The binder covers a largely helical surface of the Cx9C motif-containing protein 4, a mitochondrial protein from leotiomyceta, along with the loops beside those helices. The surface mixes hydrophobic side chains with polar and charged ones, and the binder is a nanobody (VHH) of 112 residues.

Target sequence: MPLKNDIATEQPCHSKACAIQDCLAKNNYSEEKCRSQVDALYDCCNAFYEKNGDDATSVSCPKAHLLRLKMKQRSEERQA

Starting nanobody: EVQLVESGGGLVQAGGSLRLSCVASGIDSNSEYPAWYRQPPGNERDWVATIIKDEPNYADSVKGRFTVSRDNAKNTLYLQMNSLEPEDTATYYCWDIIDQIWGQGTLVTVSS

In silico complex, binder last:
């Protein structure tokens, strides 16, 4: 009975993008309060590209090159 | 390289109108999650409006006066600002929620 994987419907990482939207709505759209949700999306998107290659696409993910740039920038902010 | 470029700002008298534009260029960005923010002089950046999957949302201070829209063919986000008040004076930024990219801003000054 293959009933697992309902979540693998169409849009990789969509739930993480929704989590950012939910966080913004709860925090009067204060983007600074939702950076951990952005980090979670980016982790998901990175795993997506590792599995599927950089030519794959998701509407909820930055393009692979931009994703890596933003993750690097975010990592540098945390060390500052 | 992805950039957001705002335009349409300027000086306007109270009660006037302006339309701001935000164009995404250099693009492989996923501009499905755009928003407008503004930063009054000497103050924090405040949220103005968001249009996510064609559902607009507005800060209470601008409801009924501002309209956010998107032209899919031009990959351009618009903010129509009517009934402007001096309190609307700010630098207006567009922002992409997923790509985490800010534009350079366009200054709107509303004189009394």
């Amino acid at each position: 009975m293959p009933l697992k994987n309902d979540i693998a419907t169409e849009q990789p990482c969509h739930s993480k993008a929704c989590a950012i939207q939910d966080c913004l709505a709860k925090n009067n759209y204060s983007e600074e309060k939702c950076r951990s949700q952005v980090d979670a999306l980016y982790d998901c998107c990175n795993a997506f590209y590792e599995k599927n290659g950089d030519d794959a696409t998701s509407v909820s993910c930055p393009k692979a090159h931009l994703l890596r740039l933003k993750m690097k920038q975010r990592s540098e902010e945390r060390q500052a | 390289e992805v950039q957001l470029v705002e335009s349409g700002g300027g000086l306007v008298q109270a009660g006037g109108s302006l339309r701001l534009s935000c164009v995404a260029s250099g693009i492989d960005s996923n501009s499905e999650y755009p928003a407008w923010y503004r930063q009054p002089p000497g103050n924090e950046r405040d949220w103005v409006a968001t249009i996510i999957k064609d559902e607009p949302n507005y800060a209470d201070s601008v409801k009924g006066r501002f309209t956010v829209s998107r032209d899919n063919a031009k990959n351009t986000l618009y903010l129509q600002m009517n009934s402007l008040e001096p309190e609307d004076t700010a630098t207006y930024y567009c922002w992409d929620i997923i790509d985490q990219i800010w534009g350079q801003g366009t200054l709107v000054t509303v004189s009394s």

Residues are numbered sequentially along each chain, not by an antibody scheme. Every structure here is a prediction, and every effect on binding is computed from those structures rather than measured.

At the start, the nanobody's CDR1 and CDR2 meet the target's helix around Ala17 and Gln21, and CDR1 also reaches the target loop from Ser58 to Lys63. CDR3 lies against that loop and extends to target Tyr42 and Lys70, while aromatic framework residues meet target Tyr29 and Glu31. All replacements are in the nanobody. Each mutant is built on and compared with the reference, the best design so far.

## Mutant 1: positions 52 and 53

Ile52→Phe and Lys53→Glu, both in CDR2, are predicted to be helpful. Ile52 rests against target Gln21, and the broader phenyl ring also reaches target Cys18. Lys53 only grazes target Gln11 and His14, whereas Glu53 lies along His14 and hydrogen-bonds to it, a natural pairing of carboxylate and imidazole. Either replacement could account for the gain. This mutant becomes the reference.

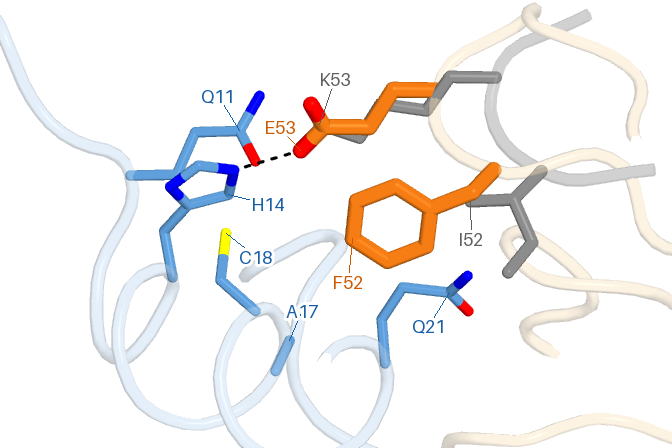
Ile52→Phe and Lys53→Glu near target His14, Cys18 and Gln21, with old side chains in gray, new ones in orange and target residues in blue. Only one of the repeated predictions is pictured each time, with dashes for its possible hydrogen bonds; the discussion ignores those that don't recur across predictions.

## Mutant 2: positions 33 and 53

Tyr33→Phe in CDR1 with Glu53→Asp in CDR2 is predicted to be harmless, though no better. Without its hydroxyl, ring 33 moves from target Ala17 to Ile20, Gln21 and Leu24. The shorter Asp53 keeps the hydrogen bond to target His14 but no longer lies along it, and the binder's Ile98 loses target Ser60. Gains and losses may cancel, and the reference stands.

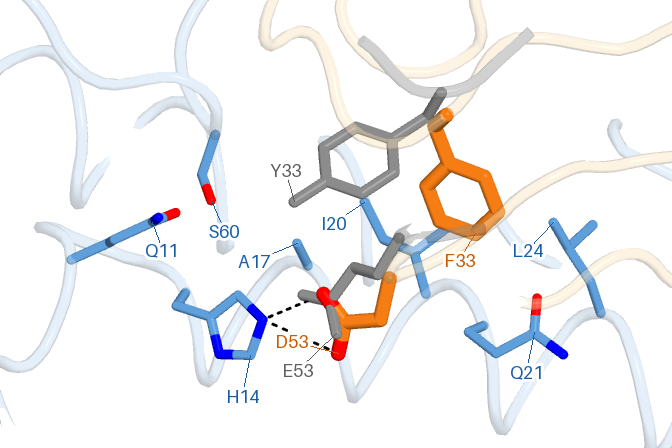
Tyr33→Phe and Glu53→Asp beside target His14, Ala17, Ile20, Gln21 and Leu24.

## Mutant 3: positions 32, 33 and 34

Glu32→Phe, Tyr33→Phe and Pro34→Met in CDR1 are expected to help a great deal. Position 32 still meets target Val59, now with a hydrophobic ring in place of a charge. Phe33 again trades target Ala17 for Ile20, Gln21 and Leu24, while the binder's Ile97 loses Ile20 and Leu24. Position 34 has no lasting target contact either way, though removing proline may let the loop settle differently.

Since Phe33 brought no net gain in mutant 2, the other replacements or the combination may matter more. All three carry forward in the new reference.

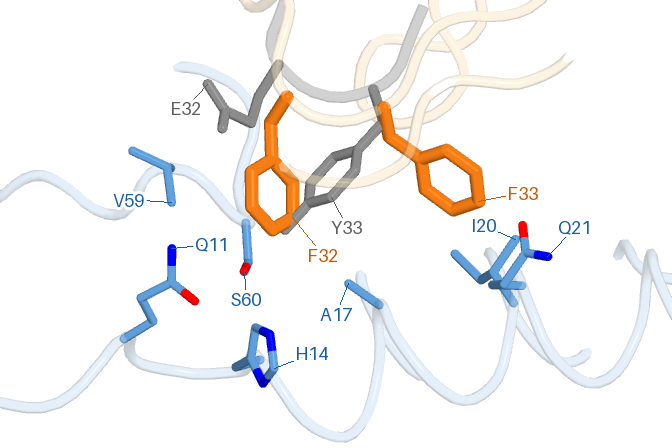
Glu32→Phe and Tyr33→Phe with target Ala17, Ile20, Gln21 and Val59.

## Mutant 4: positions 99 and 101

Asp99→Glu and Ile101→Thr in CDR3 are expected to hurt. Position 99 shifts from target Leu66 to Pro62, and its backbone takes over the hydrogen bond to target Lys70 from the binder's Gln100. Ile101 skims target Leu66 and Lys70, and Thr101 only Lys70. The binder's Ile98 also loses target Ser60. The pattern suggests a less favorable seating of CDR3, and both replacements are dropped.

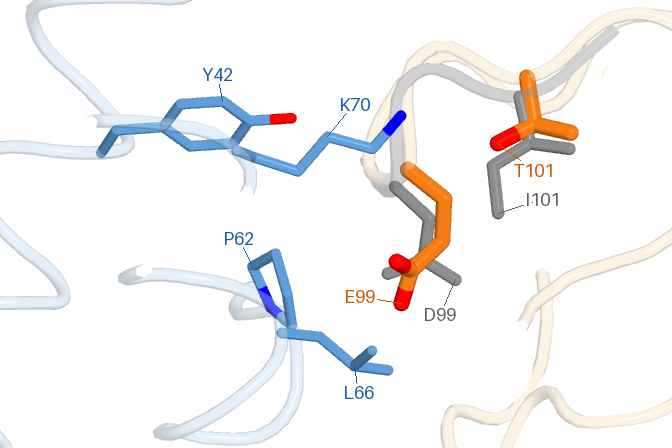
Asp99→Glu and Ile101→Thr near target Pro62, Leu66 and Lys70.

## Mutant 5: positions 30 and 33

The CDR1 pair Asn30→Gln and Phe33→Tyr is predicted to be harmful. Asn30 hydrogen-bonds to the backbone of target Val59, but the longer Gln30 merely brushes that loop. Tyr33 leaves target Ile20, Gln21 and Leu24 for Ala17 and Ser60, hydrogen-bonding to the serine. Elsewhere the binder's Trp95 gains target Leu24, but Glu53 loosens against target His14 and Ile98 loses target Pro62. The new hydrogen bond apparently does not repay these losses, so the reference stays.

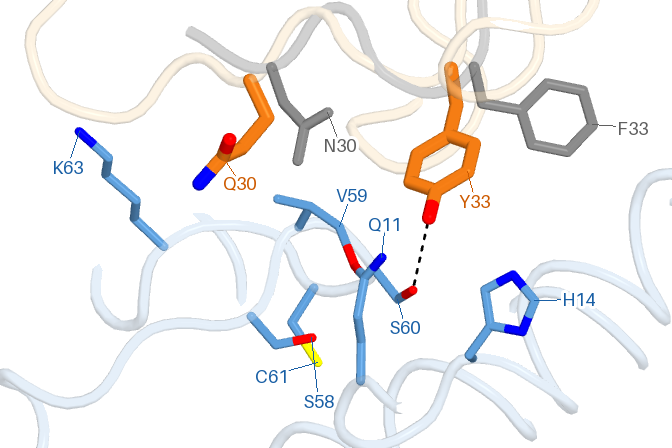
Asn30→Gln and Phe33→Tyr beside target Ser58, Val59, Ser60 and Lys63.

## Mutant 6: positions 57 and 99

Asn57→His in CDR2 and Asp99→Lys in CDR3 are predicted to be neutral. His57, like the asparagine, only grazes target Gln21 and Tyr29. Lys99 keeps the contact with target Leu66 despite the reversed charge, which suggests that the acid is not essential. The binder's Asp28 gains target Pro62 and a hydrogen bond to the Lys63 backbone, while Ile98 loses target Ser60. Neither replacement is kept.

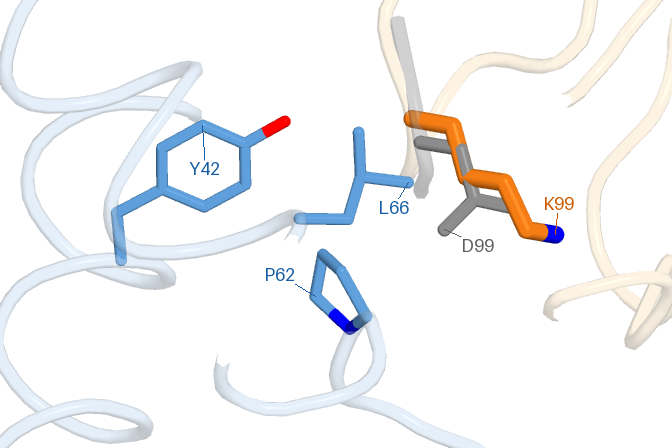
Asp99→Lys with target Tyr42, Pro62 and Leu66.

## Mutant 7: positions 56 and 99

With Pro56→Leu in CDR2 and Asp99→Lys, predicted binding is about the same. Neither residue at 56 holds a contact with the target. Lys99 stays against target Leu66, and the shifts at binder Asp28 and Ile98 repeat those of mutant 6, so they probably follow from the lysine. The reference is unchanged.

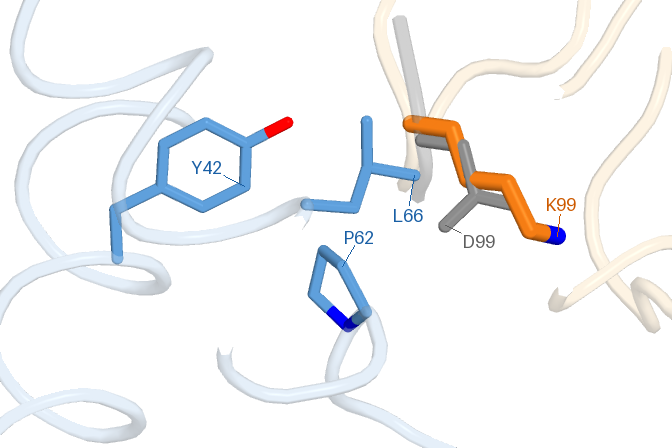
Asp99→Lys near target Tyr42, Pro62 and Leu66.

## Mutant 8: positions 32, 33 and 97

Phe32→Ser and Phe33→Val in CDR1, with Ile97→Met in CDR3, are expected neither to help nor to hurt. Ser32 stays against target Val59 and adds a hydrogen bond to its backbone. Val33 loses the ring's contacts with target Ile20, Gln21 and Leu24. However, Met97 settles against target Ala17 and Ile20, where Ile97 only brushed Ile20, and the binder's Trp95 picks up Leu24.

Binder Asn30 also gains a hydrogen bond to the target Ser58 backbone, while Glu53 loosens against target His14. The two rings thus seem replaceable when neighbors compensate. The reference stays.

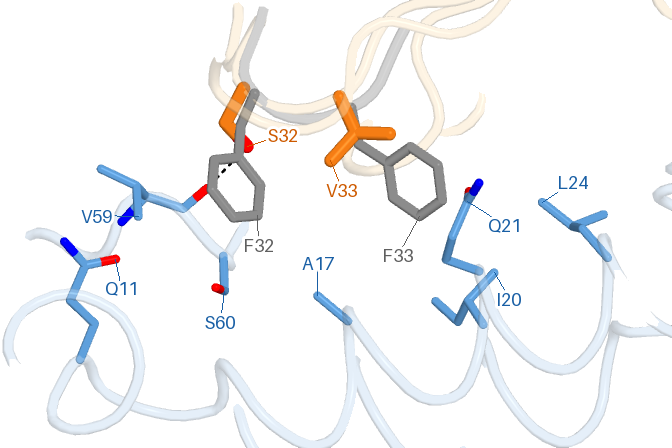
Phe32→Ser and Phe33→Val with target Ile20, Gln21, Leu24 and Val59.

## Mutant 9: positions 33 and 50

Phe33→Arg in CDR1 and Thr50→Ile in CDR2 are predicted to be harmful. Arg33 leaves target Ile20, Gln21 and Leu24 to hydrogen-bond with Ser60 and the Val59 backbone. Ile50 rests against target Tyr29, which the threonine only skimmed, and binder Ile98 loses target Ser60. As with Tyr33 in mutant 5, a side chain drawn to target Ser60 may compete with Ile98 for that loop. The pair is discarded.

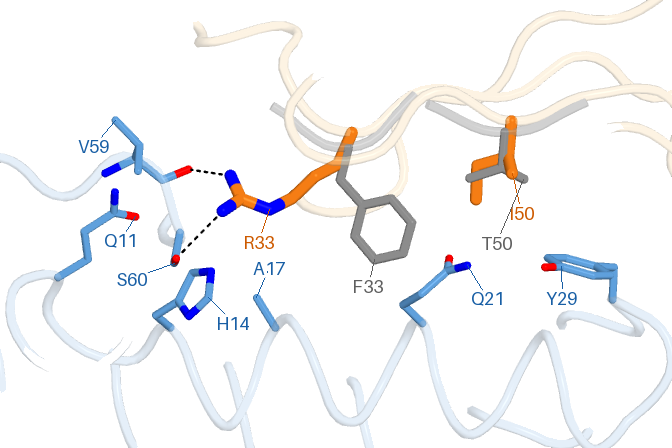
Phe33→Arg and Thr50→Ile near target Gln21, Tyr29, Val59 and Ser60.

## Mutant 10: positions 52, 57 and 98

Phe52→Leu and Asn57→Phe in CDR2, with Ile98→Val in CDR3, are expected to hurt badly. Phe52 covers target Ala17, Cys18 and Gln21, whereas Leu52 hardly reaches them. Phe57 loses even the asparagine's faint contacts. Val98 keeps target Ser60 and the backbone hydrogen bond to Tyr42, but exchanges Cys61 and Pro62 for Leu41. The binder's Phe33 also slips from its patch to target Ala17. Smaller side chains at 52 and 98 probably fill their sites less well, though the blame cannot be divided. Nothing carries forward.

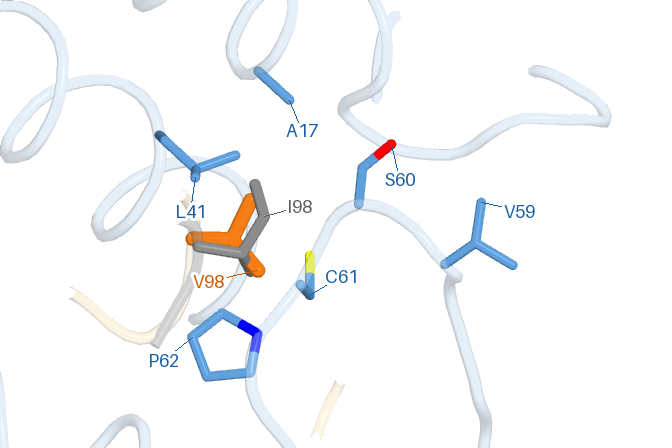
Ile98→Val among target Leu41, Ser60, Cys61 and Pro62.

## Mutant 11: positions 28, 98 and 99

Asp28→Glu in CDR1, with Ile98→Ser and Asp99→Trp in CDR3, is predicted to be very harmful. Glu28 largely gives up the contact with target Lys63. Ser98 keeps the backbone hydrogen bond to target Tyr42 but loses Ser60, Cys61 and Pro62, so that bond alone appears insufficient. Trp99 spans target Pro62 and Leu66 and takes the Lys70 hydrogen bond from binder Gln100. The binder's Phe32 moves from target Val59 to Ala17 and Leu41, perhaps into vacated space. The reference stands.

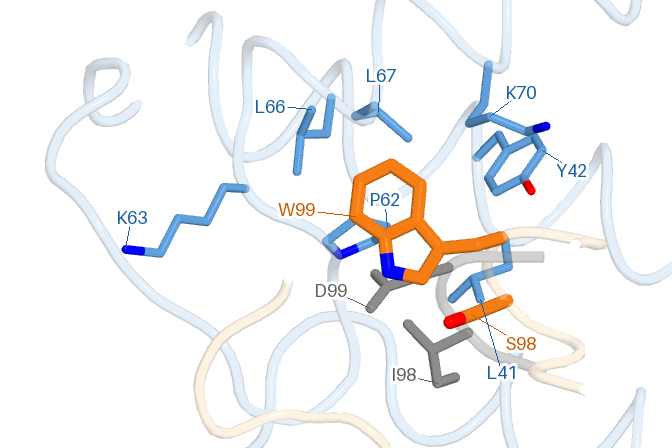
Ile98→Ser and Asp99→Trp with target Tyr42, Pro62, Leu66 and Lys70.

## Mutant 12: positions 32, 98 and 99

Phe32→Tyr, Ile98→Phe and Asp99→Glu together are expected to hurt. Tyr32 keeps target Val59. Phe98 retains target Ser60 and the backbone bond to Tyr42, but reaches Ala17 and Leu41 instead of Cys61 and Pro62, hinting that shape matters as well as hydrophobicity. Glu99 again moves from target Leu66 to Pro62 and takes the Lys70 bond from binder Gln100. That shift also accompanied the decline in mutant 4, so Phe98 need not be the cause. The reference is retained.

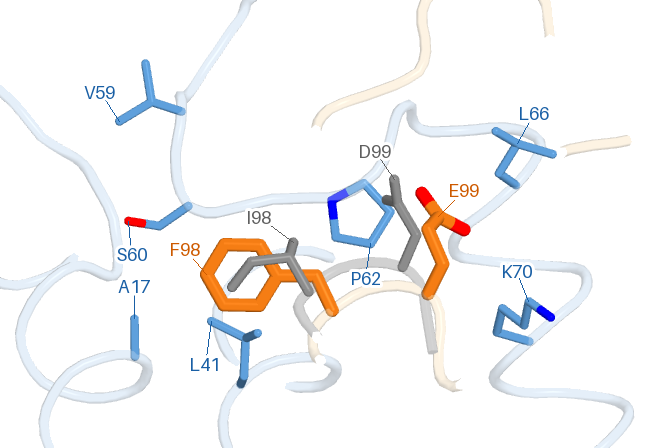
Ile98→Phe and Asp99→Glu beside target Ala17, Leu41, Ser60, Pro62 and Lys70.

## Mutant 13: positions 28, 57 and 97

Asp28→Gly, Asn57→His and Ile97→Val, one in each CDR, are predicted to be helpful. Gly28 retains only a trace of the contact with target Lys63. Position 57 still grazes target Gln21 and Tyr29, and position 97 still grazes target Ile20. The gains lie elsewhere: binder Ile27 now meets target Lys63, and Ile101 meets target Lys70. Glycine's flexibility may let CDR1 adjust, but the replaced residues' own contacts do not explain the result. This mutant becomes the reference.

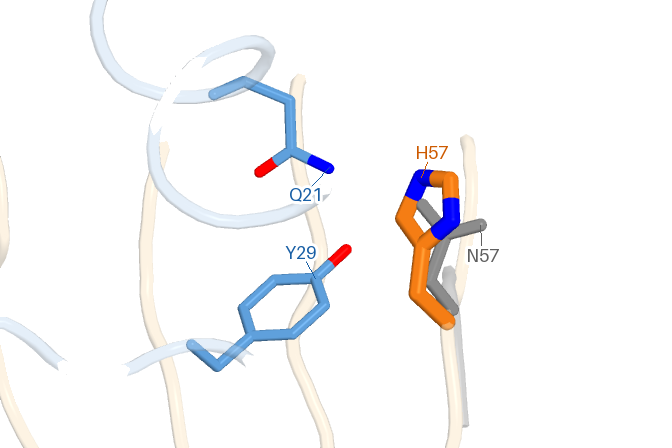
Asn57→His near target Gln21 and Tyr29.

## Mutant 14: positions 52, 98 and 101

Phe52→His, Ile98→Asn and Ile101→Tyr are expected to hurt severely. His52 keeps target Cys18 but loses Ala17 and Gln21. Asn98 keeps target Ser60 and the Tyr42 bond and adds hydrogen bonds to the Val59 and Ser60 backbone, yet loses Leu41, Cys61 and Pro62. Tyr101 adds target Leu66 to its Lys70 contact, while binder Val2 loses Leu66. Polar groups must shed water to bind, and the new bonds probably cannot offset that cost and the lost hydrophobic contact. All three are dropped.

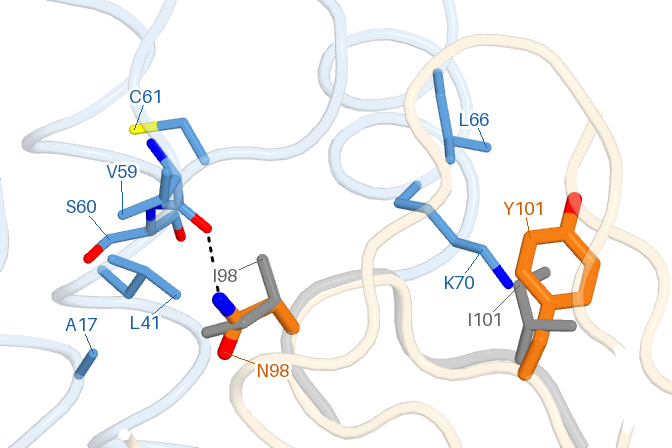
Ile98→Asn and Ile101→Tyr with target Leu41, Val59, Ser60, Leu66 and Lys70.

## Mutant 15: positions 55 and 99

Glu55→Lys in CDR2 and Asp99→Lys are predicted to be harmless, without any advantage. Position 55 stays clear of the target, and Lys99 again preserves the contact with target Leu66. Binder Phe32 gains target Ser60 as Ile98 loses it, and binder Val2 and Ile27 lose target Leu66 and Lys63, respectively. Charge seems to matter little at either replaced position. The reference stays.

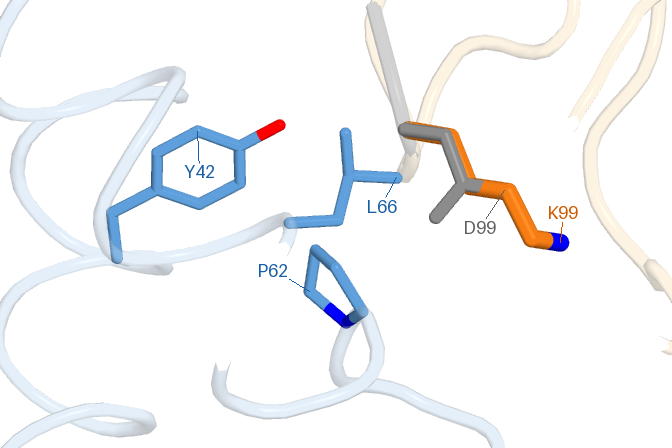
Asp99→Lys beside target Tyr42, Pro62 and Leu66.

## Mutant 16: positions 27 and 33

Ile27→Asp and Phe33→Trp in CDR1 are predicted to be highly harmful. Ile27 lies against target Lys63, but Asp27 scarcely reaches it and forms no salt bridge despite the opposite charge. Trp33 keeps target Ile20 and Gln21 and exchanges Leu24 for Ala17, while binder Val2 loses target Leu66. The indole may be too bulky, or the acid may unsettle the loop; these modest contact changes do not explain so large a drop. Neither is kept.

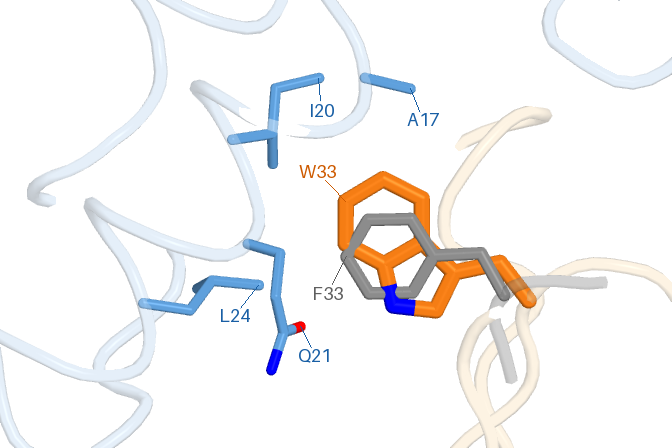
Phe33→Trp against target Ala17, Ile20, Gln21 and Leu24.

## Mutant 17: positions 31 and 56

Ser31→Leu in CDR1 and Pro56→Leu in CDR2 are expected to help. Neither position holds a target contact before or after, and binder Ile27 and Phe33 lose target Lys63 and Leu24, respectively. The contacts therefore do not explain the gain, which may come from loop shape. Leu56 brought no net change in mutant 7, pointing tentatively to Leu31, although the background differs. Both carry forward.

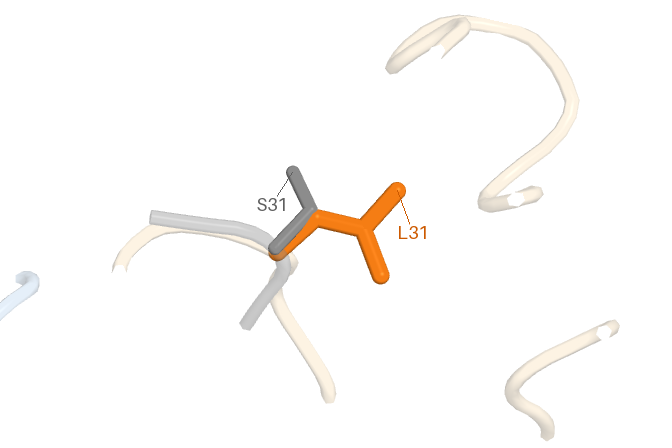
Ser31→Leu, with no target residue close enough to be drawn.

## The resulting design

Mutant 17 is the best design overall, predicted to bind far better than the start through a confidently modelled interface. It carries Asp28→Gly, Ser31→Leu, Glu32→Phe, Tyr33→Phe, Pro34→Met, Ile52→Phe, Lys53→Glu, Pro56→Leu, Asn57→His and Ile97→Val.

Final nanobody: EVQLVESGGGLVQAGGSLRLSCVASGIGSNLFFMAWYRQPPGNERDWVATIFEDELHYADSVKGRFTVSRDNAKNTLYLQMNSLEPEDTATYYCWDVIDQIWGQGTLVTVSS

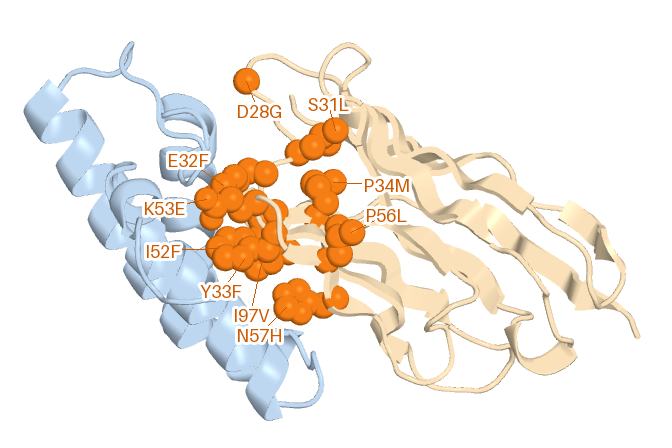
The whole final complex, with the target in pale blue, the binder in pale orange and side chains that differ from the start as orange spheres.

## What this target wants

The predictions favor hydrophobic coverage of the target's helix and neighboring loop, though replacements came in groups and individual roles are inferred. Binder Ile98 appears central, lying against target Ser60, Cys61 and Pro62 with its backbone bonded to Tyr42. Every mutant replacing it fares worse, whether with a smaller, larger or polar residue. Phe52 covers target Ala17, Cys18 and Gln21, beside Glu53, which hydrogen-bonds to target His14. Phe32 against target His14, Val59 and Ser60 and Phe33 against target Ile20 and Gln21 are also favored, although smaller residues are tolerated there alongside Met97.

Around this core, binder Gln100 meets target Val38 and bonds through its backbone to Lys70. Position 99 accepts Asp or Lys against target Leu66. The framework, never varied here, supplies Tyr37 and Trp47 against target Tyr29, and Trp95, Trp102 and an Arg45 salt bridge at target Glu31.

The predictions disfavor mutants with Leu or His at binder position 52, with Arg, Trp or a return to Tyr at 33, and with Glu or Trp at 99, which take the target Lys70 bond from Gln100. Above all, they argue against trading well-fitted hydrophobic contact for extra hydrogen bonds to the target loop at Val59 and Ser60.